Designing an antibody Fv against a Veillonella DUF739 family protein

Target sequence: MSIMSLEKQNKEVVKMIYDYSKLIGRIAELGMTRDGFADAIGISRTSLYQKLRSVSEFTQREIQSAVTVLKLCYEDIPAYFFTLKVQKAKH

Starting Fv, with each chain numbered sequentially: VH: QVQLVQSGPEVKKPGASVKVSCKASGYTFTKDDISWVRQAPGQGLEWLGWIDPKNGNTNYAQKFQGRVTMTTDTSTSTASMELRSLRSDDTAVYYCAREDILKVGGEPDDPTIVFDPWGQGTLVTVSS VL: DIQMTQSPVSLSASVGDRVTITCRASQSIDDALNWYQQKPGRAPKLLIYYASNLHTGGPSRFSGRGSETEFSLTISSLQPEDFATYYCQQSFTTSYTFGQGTKLEIK

Computed backbone of the complex, before any changes:
């Protein structure tokens, strides 16, 4: 199996839709607004809403900031940022 | 009141570049993205891209990828759009618009994004 | 990119007429569709958001409906100030697109 073949397979990844209900709940639990959370992780509120709808993805840097801001552990990351919601994304 | 005020009209020759600026007031500049939209004479609206003023991230329409650069200056609350390698068909009115978020019903998880307000527009004319 | 197709491209009507302008998306955009009104020499102005919500200060004779791929804007009784070009715009994705516009002219 060639390296070229593996790279082609990786490029066919289905768009992921995530359930951010735990993330949203944690923001509220800590008394933050979503605007305040967006500011704390270094993005506009427009960018945050696009990410929460899975139209764009959180970067590793944004997830790391979120862990700090929300007082989470690394072990919490899968539940907060990688819980799948649906089978297939729509455009 | 939220206001976007754009720089004045420009006349350019083919092959040149143009930079249009957009000064925002009446809201926290880094809170909302700025979109750029153009309109050629007698034609419809064409989206060029947006910029997140908090971090400088951009998303450009595929047609303009490689020719457009969007920047912000948070100290002056100013967004700028530069279009390079101008052609006569780049003659248009160029608008900036704030991407506002409006809530729909009582669902806090279901906001929508609108362009409101728009700048007054900047005519860029590209002619020999 | 999501293509937005408006019809008709232009429309002539009289004061007092009821008119309907349609907008079709090339794929489902849920209800994430906005309508803008543009008068000659002016910037576009937000009229309806999220398919059916009249923006603050908009006249009640304007209404929007639709979902998924098929949307319409209706003006129940045309006024002289309503003669303008109307644009739909999807806000479902981060790469926004507009319909080509519908020019509404006085007959």
């Amino acid at each position: 199996m060639s390296i070229m073949s593996l790279e082609k397979q990786n490029k066919e990844v289905v768009k992921m839709i995530y359930d951010y209900s735990k993330l949203i709940g944690r923001i509220a639990e800590l008394g933050m607004t979503r605007d305040g959370f967006a500011d704390a992780i270094g993005i506009s509120r427009t960018s945050l809403y696009q990410k929460l709808r899975s139209v764009s993805e959180f970067t590793q840097r944004e997830i790391q900031s979120a862990v700090t801001v929300l007082k989470l552990c690394y072990e919490d990351i899968p539940a907060y940022f990688f819980t799948l919601k649906v089978q297939k994304a729509k455009h | 009141q939220v206001q976007l005020v754009q720089s004045g009209p420009e006349v350019k020759k083919p092959g040149a570049s143009v930079k249009v600026s957009c000064k925002a007031s009446g809201y926290t500049f880094t809170k909302d993205d700025i979109s750029w939209v153009r309109q050629a004479p007698g034609q419809g609206l064409e989206w060029l891209g947006w910029i997140d003023p908090k971090n400088g991230n951009t998303n450009y329409a595929q047609k303009f990828q490689g020719r457009v650069t969007m920047t912000t200056d948070t100290s002056t609350s100013t967004a700028s759009m530069e279009l390079r390698s101008l052609r006569s068909d780049d003659t248009a009115v160029y608008y900036c618009a704030r991407e506002d978020i409006l809530k729909v019903g009582g669902e806090p998880d279901d906001p929508t994004i609108v362009f409101d307000p728009w700048g007054q527009g900047t005519l860029v004319t590209v002619s020999s | 990119d999501i293509q937005m197709t408006q019809s008709p491209v232009s429309l002539s009507a009289s004061v007092g007429d009821r008119v309907t302008i349609t907008c079709r998306a090339s794929q489902s955009i849920d209800d994430a569709l906005n309508w803008y009104q543009q008068k000659p020499g002016r910037a576009p102005k937000l009229l309806i958001y999220y398919a059916s919500n009249l923006h603050t200060g908009g006249p009640s004779r304007f209404s929007g409906r639709g979902s998924e791929t098929e949307f319409s804007l209706t003006i129940s009784s045309l006024q002289p100030e309503d003669f303008a070009t109307y644009y739909c715009q999807q806000s479902f994705t981060t790469s926004y697109t507009f319909g080509q516009g519908t020019k509404l002219e006085i007959k």

All structures and binding outcomes here are computed predictions, not measurements.

1. Problem: Is combining heavy-chain p.Asp33Ser, p.Lys54Arg and p.Ile101Asn with light-chain p.Ser28Ala neutral for binding? Solution: No, it is predicted to be highly detrimental. The starting design remains the template, the best so far. There, heavy-chain Asp33 hydrogen-bonds to target Ser44, and Ile101 rests against target Arg45 and Tyr49. Losing either may matter, but the candidate cannot be placed reliably.

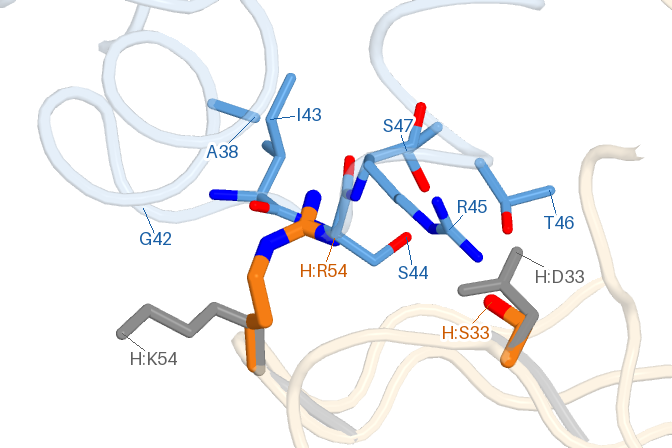
Heavy-chain p.Lys54Arg and p.Asp33Ser, overlaid on the template's pose near target Ser44 and Thr46, with old side chains gray, new ones orange and target residues blue. Only one of the repeated predictions is pictured each time, with dashes for its possible hydrogen bonds; the text goes by what most predictions agree on, which may be fewer bonds.

2. Problem: Sort heavy-chain p.Lys31Glu, p.Asn55Asp and p.Glu99Leu with light-chain p.Ser28Tyr into one bin: stronger binder, weaker binder or no change. Solution: Weaker binder, by prediction. Heavy-chain Lys31 in CDR-H1 forms a salt bridge with target Asp35, which glutamate might repel. The candidate's pose is uncertain, so this remains conjecture.

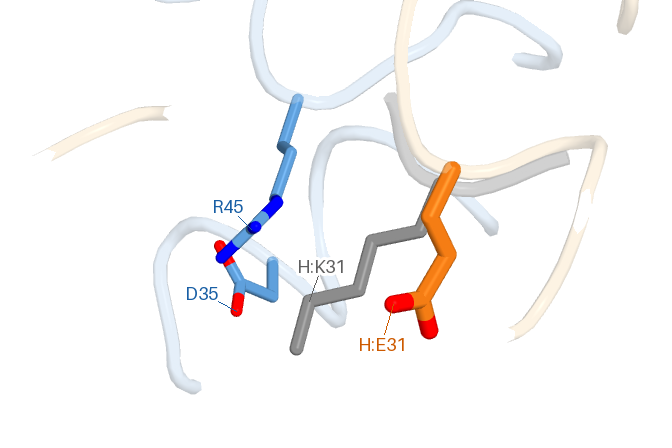
Heavy-chain p.Lys31Glu with target Asp35 and Arg45.

3. Problem: How would you describe the impact of heavy-chain p.Lys31Ser and p.Lys54Arg with light-chain p.Ser95Ala? Solution: Positive, most likely, and this becomes the template. Heavy-chain Ser31 gives up the salt bridge to target Asp35 but keeps a backbone hydrogen bond to target Arg45, without crowding it with positive charge. Arg54 in CDR-H2 retains the salt bridge to target Asp39 and adds a hydrogen bond to the target's Ile43 backbone. Either could help. Light-chain position 95 makes no lasting contact.

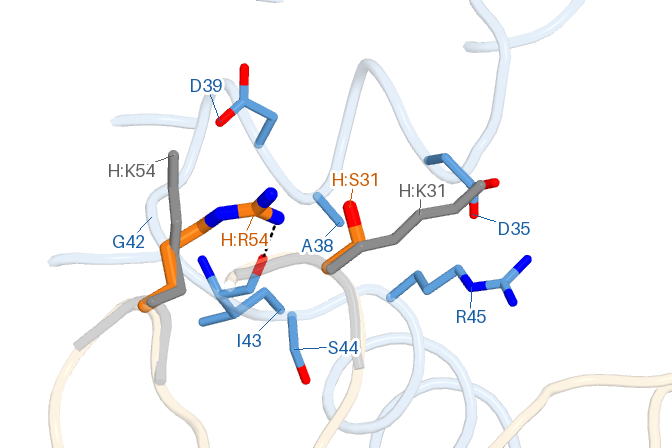
Heavy-chain p.Lys54Arg and p.Lys31Ser with target Asp35, Asp39, Ile43 and Arg45.

4. Problem: Is binding preserved, improved or reduced following heavy-chain p.Asp32Glu, p.Asp33Gln and p.Pro111Lys with light-chain p.Tyr96Glu? Solution: Greatly reduced, in the prediction. No dependable pose emerges. In the template, heavy-chain Asp32 pairs with target Arg45, Asp33 bonds to target Ser44 and Thr46, and light-chain Tyr96 bonds to target Gln50. Longer side chains at 32 and 33 may misplace their polar groups.

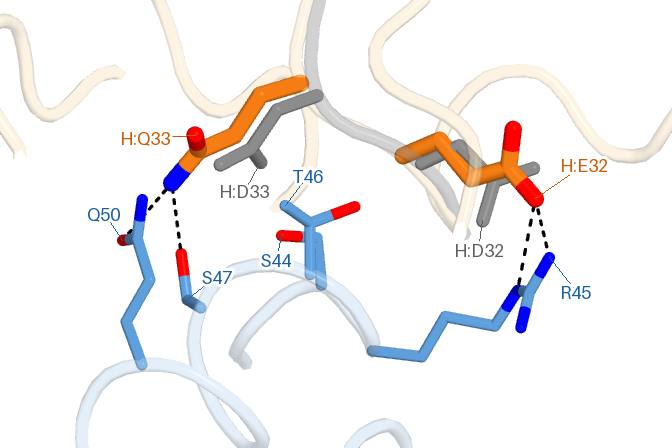
Heavy-chain p.Asp33Gln and p.Asp32Glu with target Ser44, Arg45 and Thr46.

5. Problem: Is heavy-chain p.Asp32Tyr with p.Arg54Asn and p.Ile101Pro an upgrade over the template? Solution: No, it is a large predicted downgrade. Tyr32 and Asn54 offer only hydrogen bonds where salt bridges held target Arg45 and Asp39. Heavy-chain Asp100 also loses its bridge to Arg45, and Pro101 misses target Thr46. Weaker charge pairing plausibly contributes.

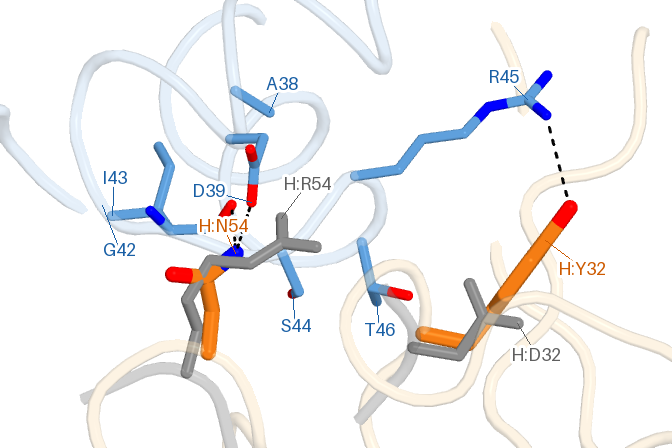
Heavy-chain p.Arg54Asn and p.Asp32Tyr with target Asp39 and Arg45.

6. Problem: Are heavy-chain p.Asp33Tyr, p.Ile101Val, p.Lys103Arg and p.Asp109Glu together neutral for binding? Solution: No, they are computed to be very detrimental. Three swaps are conservative, though Ile101 and Asp109 both contact the target. The other puts a bulky ring where Asp33 meets target Ser44 and Thr46. Crowding is possible, but the model settles on no trustworthy arrangement.

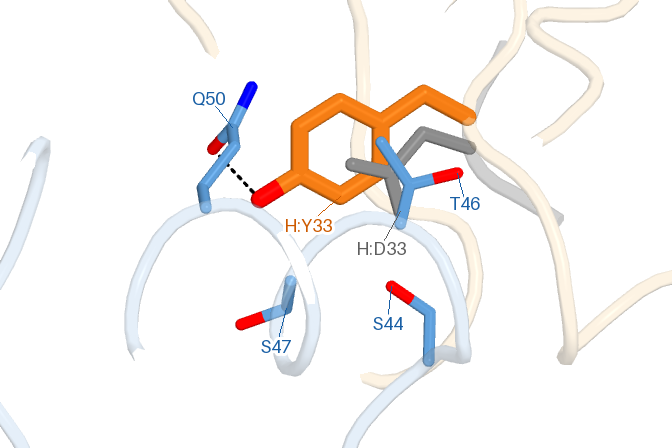
Heavy-chain p.Asp33Tyr with target Ser44 and Thr46.

7. Problem: Do heavy-chain p.Asp32Trp, p.Asp33Leu and p.Ile113Val with light-chain p.Phe92Leu give a stronger binder, a weaker binder or no change? Solution: A much weaker predicted binder. Its placement is unresolved. Hydrophobic side chains cannot reproduce the aspartates' polar bonds to target Ser44 and Arg45, and valine may shorten the reach of heavy-chain 113 toward target Thr46 and Gln50.

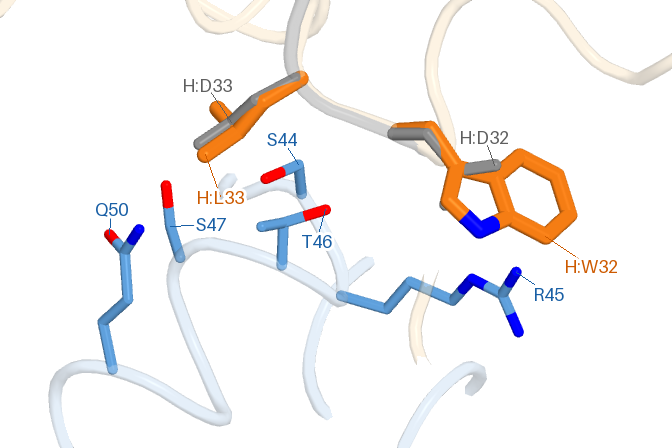
Heavy-chain p.Asp33Leu and p.Asp32Trp, overlaid on the template's pose near target Ser44, Arg45 and Thr46.

8. Problem: What is the impact of heavy-chain p.Ile101Pro alone? Solution: Strongly negative, most likely. Ile101 in CDR-H3 lies against target Arg45, Thr46 and Tyr49. Proline has less reach and restricts the backbone, so it may disturb packing or loop shape. This candidate's pose is unreliable, though proline retains some packing in candidate 5.

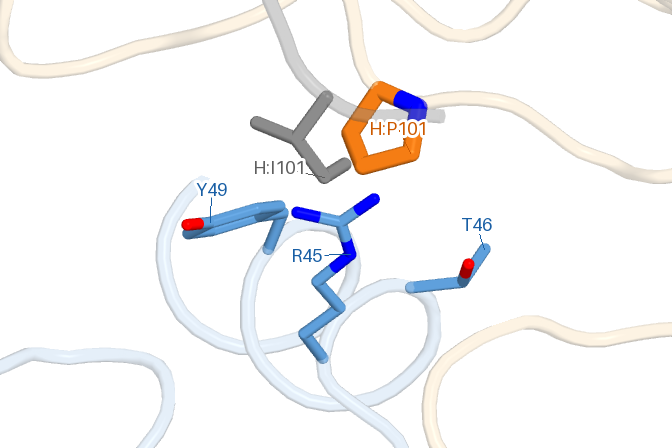
Heavy-chain p.Ile101Pro with target Arg45, Thr46 and Tyr49.

9. Problem: Is binding preserved, improved or reduced following heavy-chain p.Asp52Leu, p.Arg54Leu and p.Ile101Leu? Solution: Sharply reduced, as modelled. Asp52 hydrogen-bonds to target Ser44 and Ser47, while Arg54 pairs with target Asp39. Leucine's side chain can do neither, a plausible cause, although no convincing complex is available to check.

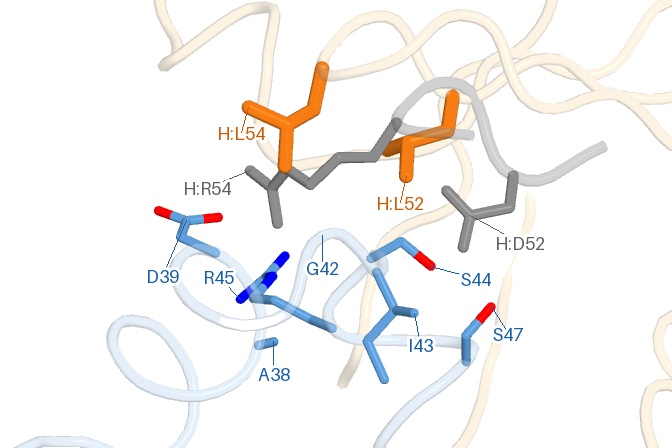
Heavy-chain p.Arg54Leu and p.Asp52Leu with target Asp39, Ser44 and Ser47.

10. Problem: Is heavy-chain p.Pro111Gly an upgrade over the template? Solution: Yes, it is a predicted upgrade and is carried forward. Proline in CDR-H3 leans on target Tyr49, whereas glycine makes a backbone hydrogen bond to it. Heavy-chain Ile113 now reaches Tyr49 too, while Ile101 leaves target Thr46. A more flexible loop may settle better around the tyrosine.

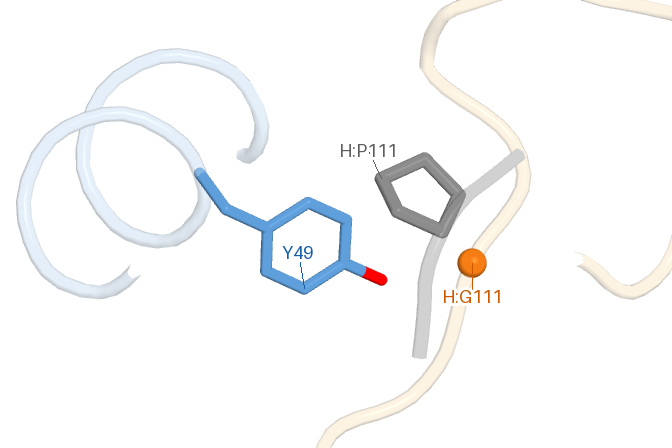
Heavy-chain p.Pro111Gly with target Tyr49.

11. Problem: Is combining heavy-chain p.Thr30Ser and p.Arg54Met with light-chain p.Asp30Tyr and p.Phe92Val neutral for binding? Solution: No, it is expected to be highly detrimental. In the current template, heavy-chain Arg54 bridges both target Asp35 and Asp39. Methionine packs there but pairs with neither. Light-chain position 92 also loses its backbone hydrogen bond to target Arg53. Both losses could contribute.

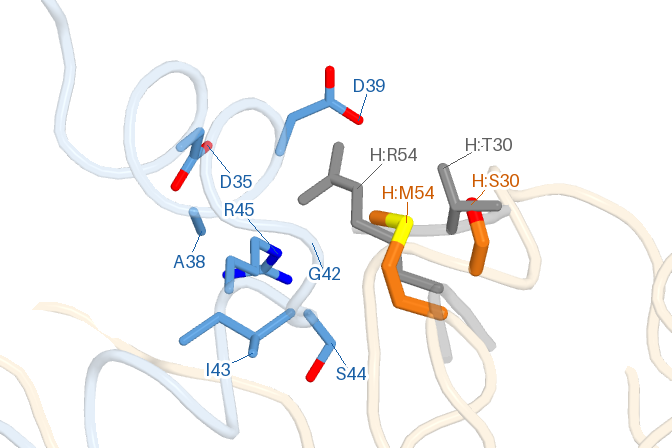
Heavy-chain p.Arg54Met and p.Thr30Ser with target Asp35, Asp39 and Ser44.

12. Problem: Which bin fits heavy-chain p.Asp32His, p.Arg54Thr and p.Thr112Ile: stronger, weaker or no change? Solution: Much weaker, by prediction. His32 only grazes target Arg45, and Thr54 bridges neither target aspartate. New hydrogen bonds, from Thr54 to the target's Ser44 backbone and from the Ile112 backbone to target Tyr49, apparently cannot compensate.

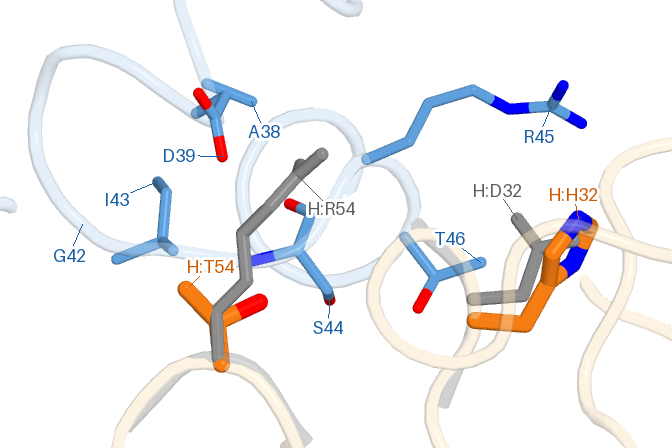
Heavy-chain p.Arg54Thr and p.Asp32His with target Asp39, Ser44 and Arg45.

13. Problem: How would you describe the impact of heavy-chain p.Ser31Arg, p.Arg54Lys and p.Gly111Ala? Solution: Negative, most likely. Arg31 gains a salt bridge to target Asp35, and Ala111 keeps the backbone bond to target Tyr49. Lys54 still pairs with target Asp39 but loses target Asp35 and the Ile43 backbone bond, suggesting that arginine's broad, branched tip offers more than charge.

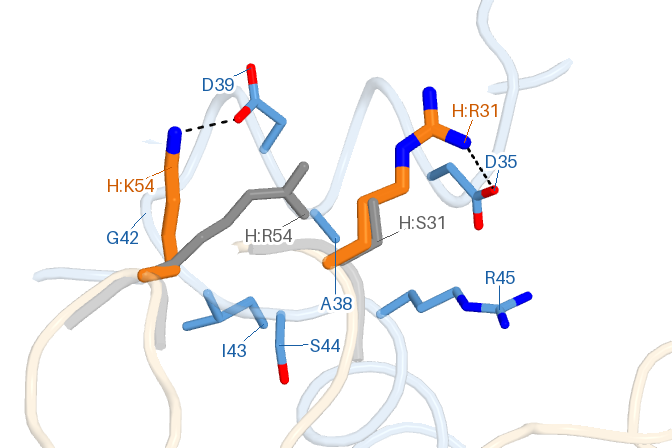
Heavy-chain p.Arg54Lys and p.Ser31Arg with target Asp35, Asp39, Ile43 and Arg45.

14. Problem: Is binding preserved, improved or reduced following heavy-chain p.Asn55Ser and p.Lys103Ala with light-chain p.Asp31Gly and p.Thr93Asp? Solution: Improved, in the prediction, so all four enter the template. Heavy-chain Ser55 bonds to target Gly42 backbone to backbone, replacing asparagine's hydrogen bond. Light-chain Asp93 just brushes target Gln50 and Val55, and the other two make no persistent contact. These small differences do not clearly explain the gain.

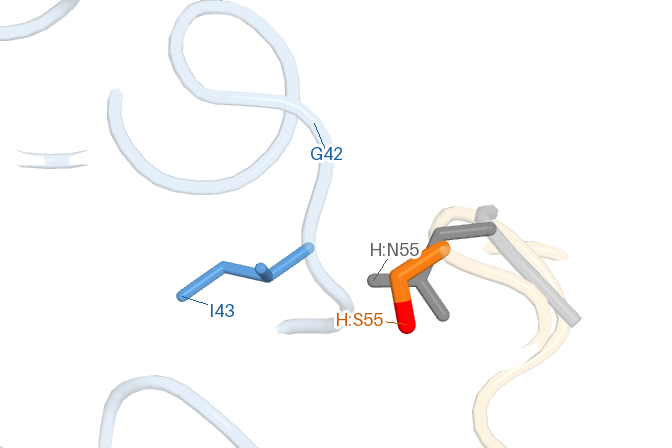
Heavy-chain p.Asn55Ser with target Gly42 and Ile43.

15. Problem: Are heavy-chain p.Asp32Tyr, p.Arg54Tyr, p.Ile101Asp and p.Gly111His an upgrade over the template? Solution: No, they are a predicted downgrade. Asp101 gains a salt bridge to target Arg45, but heavy-chain positions 32 and 100 lose theirs. Tyr54 hydrogen-bonds to target Asp39 without charge pairing, and His111 touches target Tyr49 without the backbone bond. The added packing seems insufficient to offset these losses.

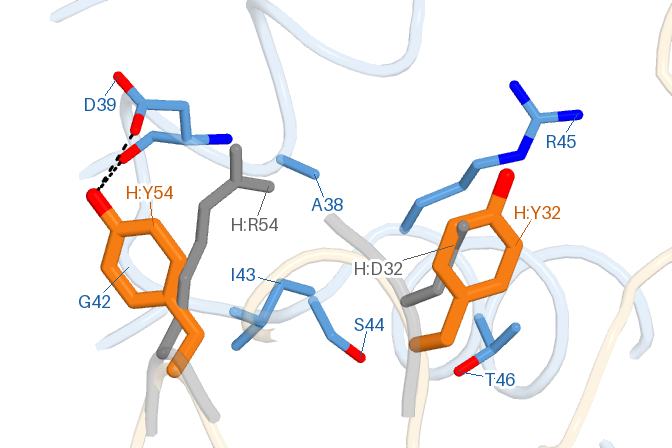
Heavy-chain p.Arg54Tyr and p.Asp32Tyr with target Asp39, Arg45 and Thr46.

Candidate 14 is the best overall, with a confidently modelled interface and far better predicted binding than the start. It carries the swaps of candidates 3, 10 and 14.

Final sequence: VH: QVQLVQSGPEVKKPGASVKVSCKASGYTFTSDDISWVRQAPGQGLEWLGWIDPRSGNTNYAQKFQGRVTMTTDTSTSTASMELRSLRSDDTAVYYCAREDILAVGGEPDDGTIVFDPWGQGTLVTVSS VL: DIQMTQSPVSLSASVGDRVTITCRASQSIDGALNWYQQKPGRAPKLLIYYASNLHTGGPSRFSGRGSETEFSLTISSLQPEDFATYYCQQSFDTAYTFGQGTKLEIK

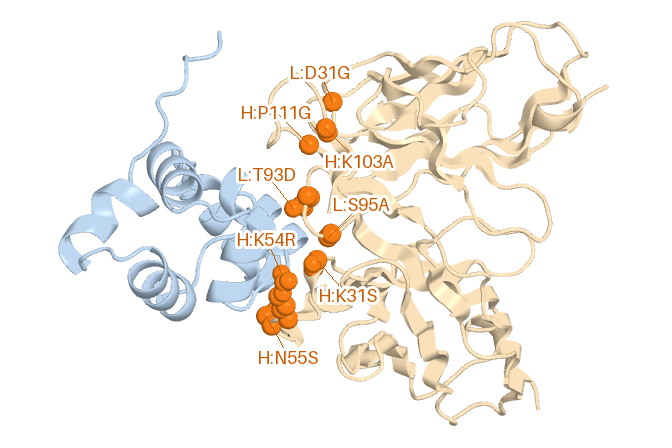
The final complex, with the target pale blue, the binder pale orange and side chains that differ from the start as orange spheres.

The predictions favor a binder that meets the target's charged and polar groups from Asp35 to Gln50. On the heavy chain, that means aspartates at 32 and 100 for target Arg45, aspartates at 33 and 52 for target Ser44 and its neighbors, and arginine at 54 for target Asp35 and Asp39. Small serines fit at 31 and 55, where the backbone bonds to the target. Around target Tyr49, the favored arrangement is isoleucine at heavy-chain 101 and 113 with glycine at 111. Light-chain Phe92, Thr94 and Tyr96 add contacts to target Arg53 and Gln50.

The predictions disfavor proline at heavy-chain 101 and candidates that replace heavy-chain Asp32, Asp33, Asp52 or Arg54, particularly when charge is traded away. Only p.Ile101Pro and p.Pro111Gly are tested alone, so the other preferences are inferred from grouped swaps and modelled contacts.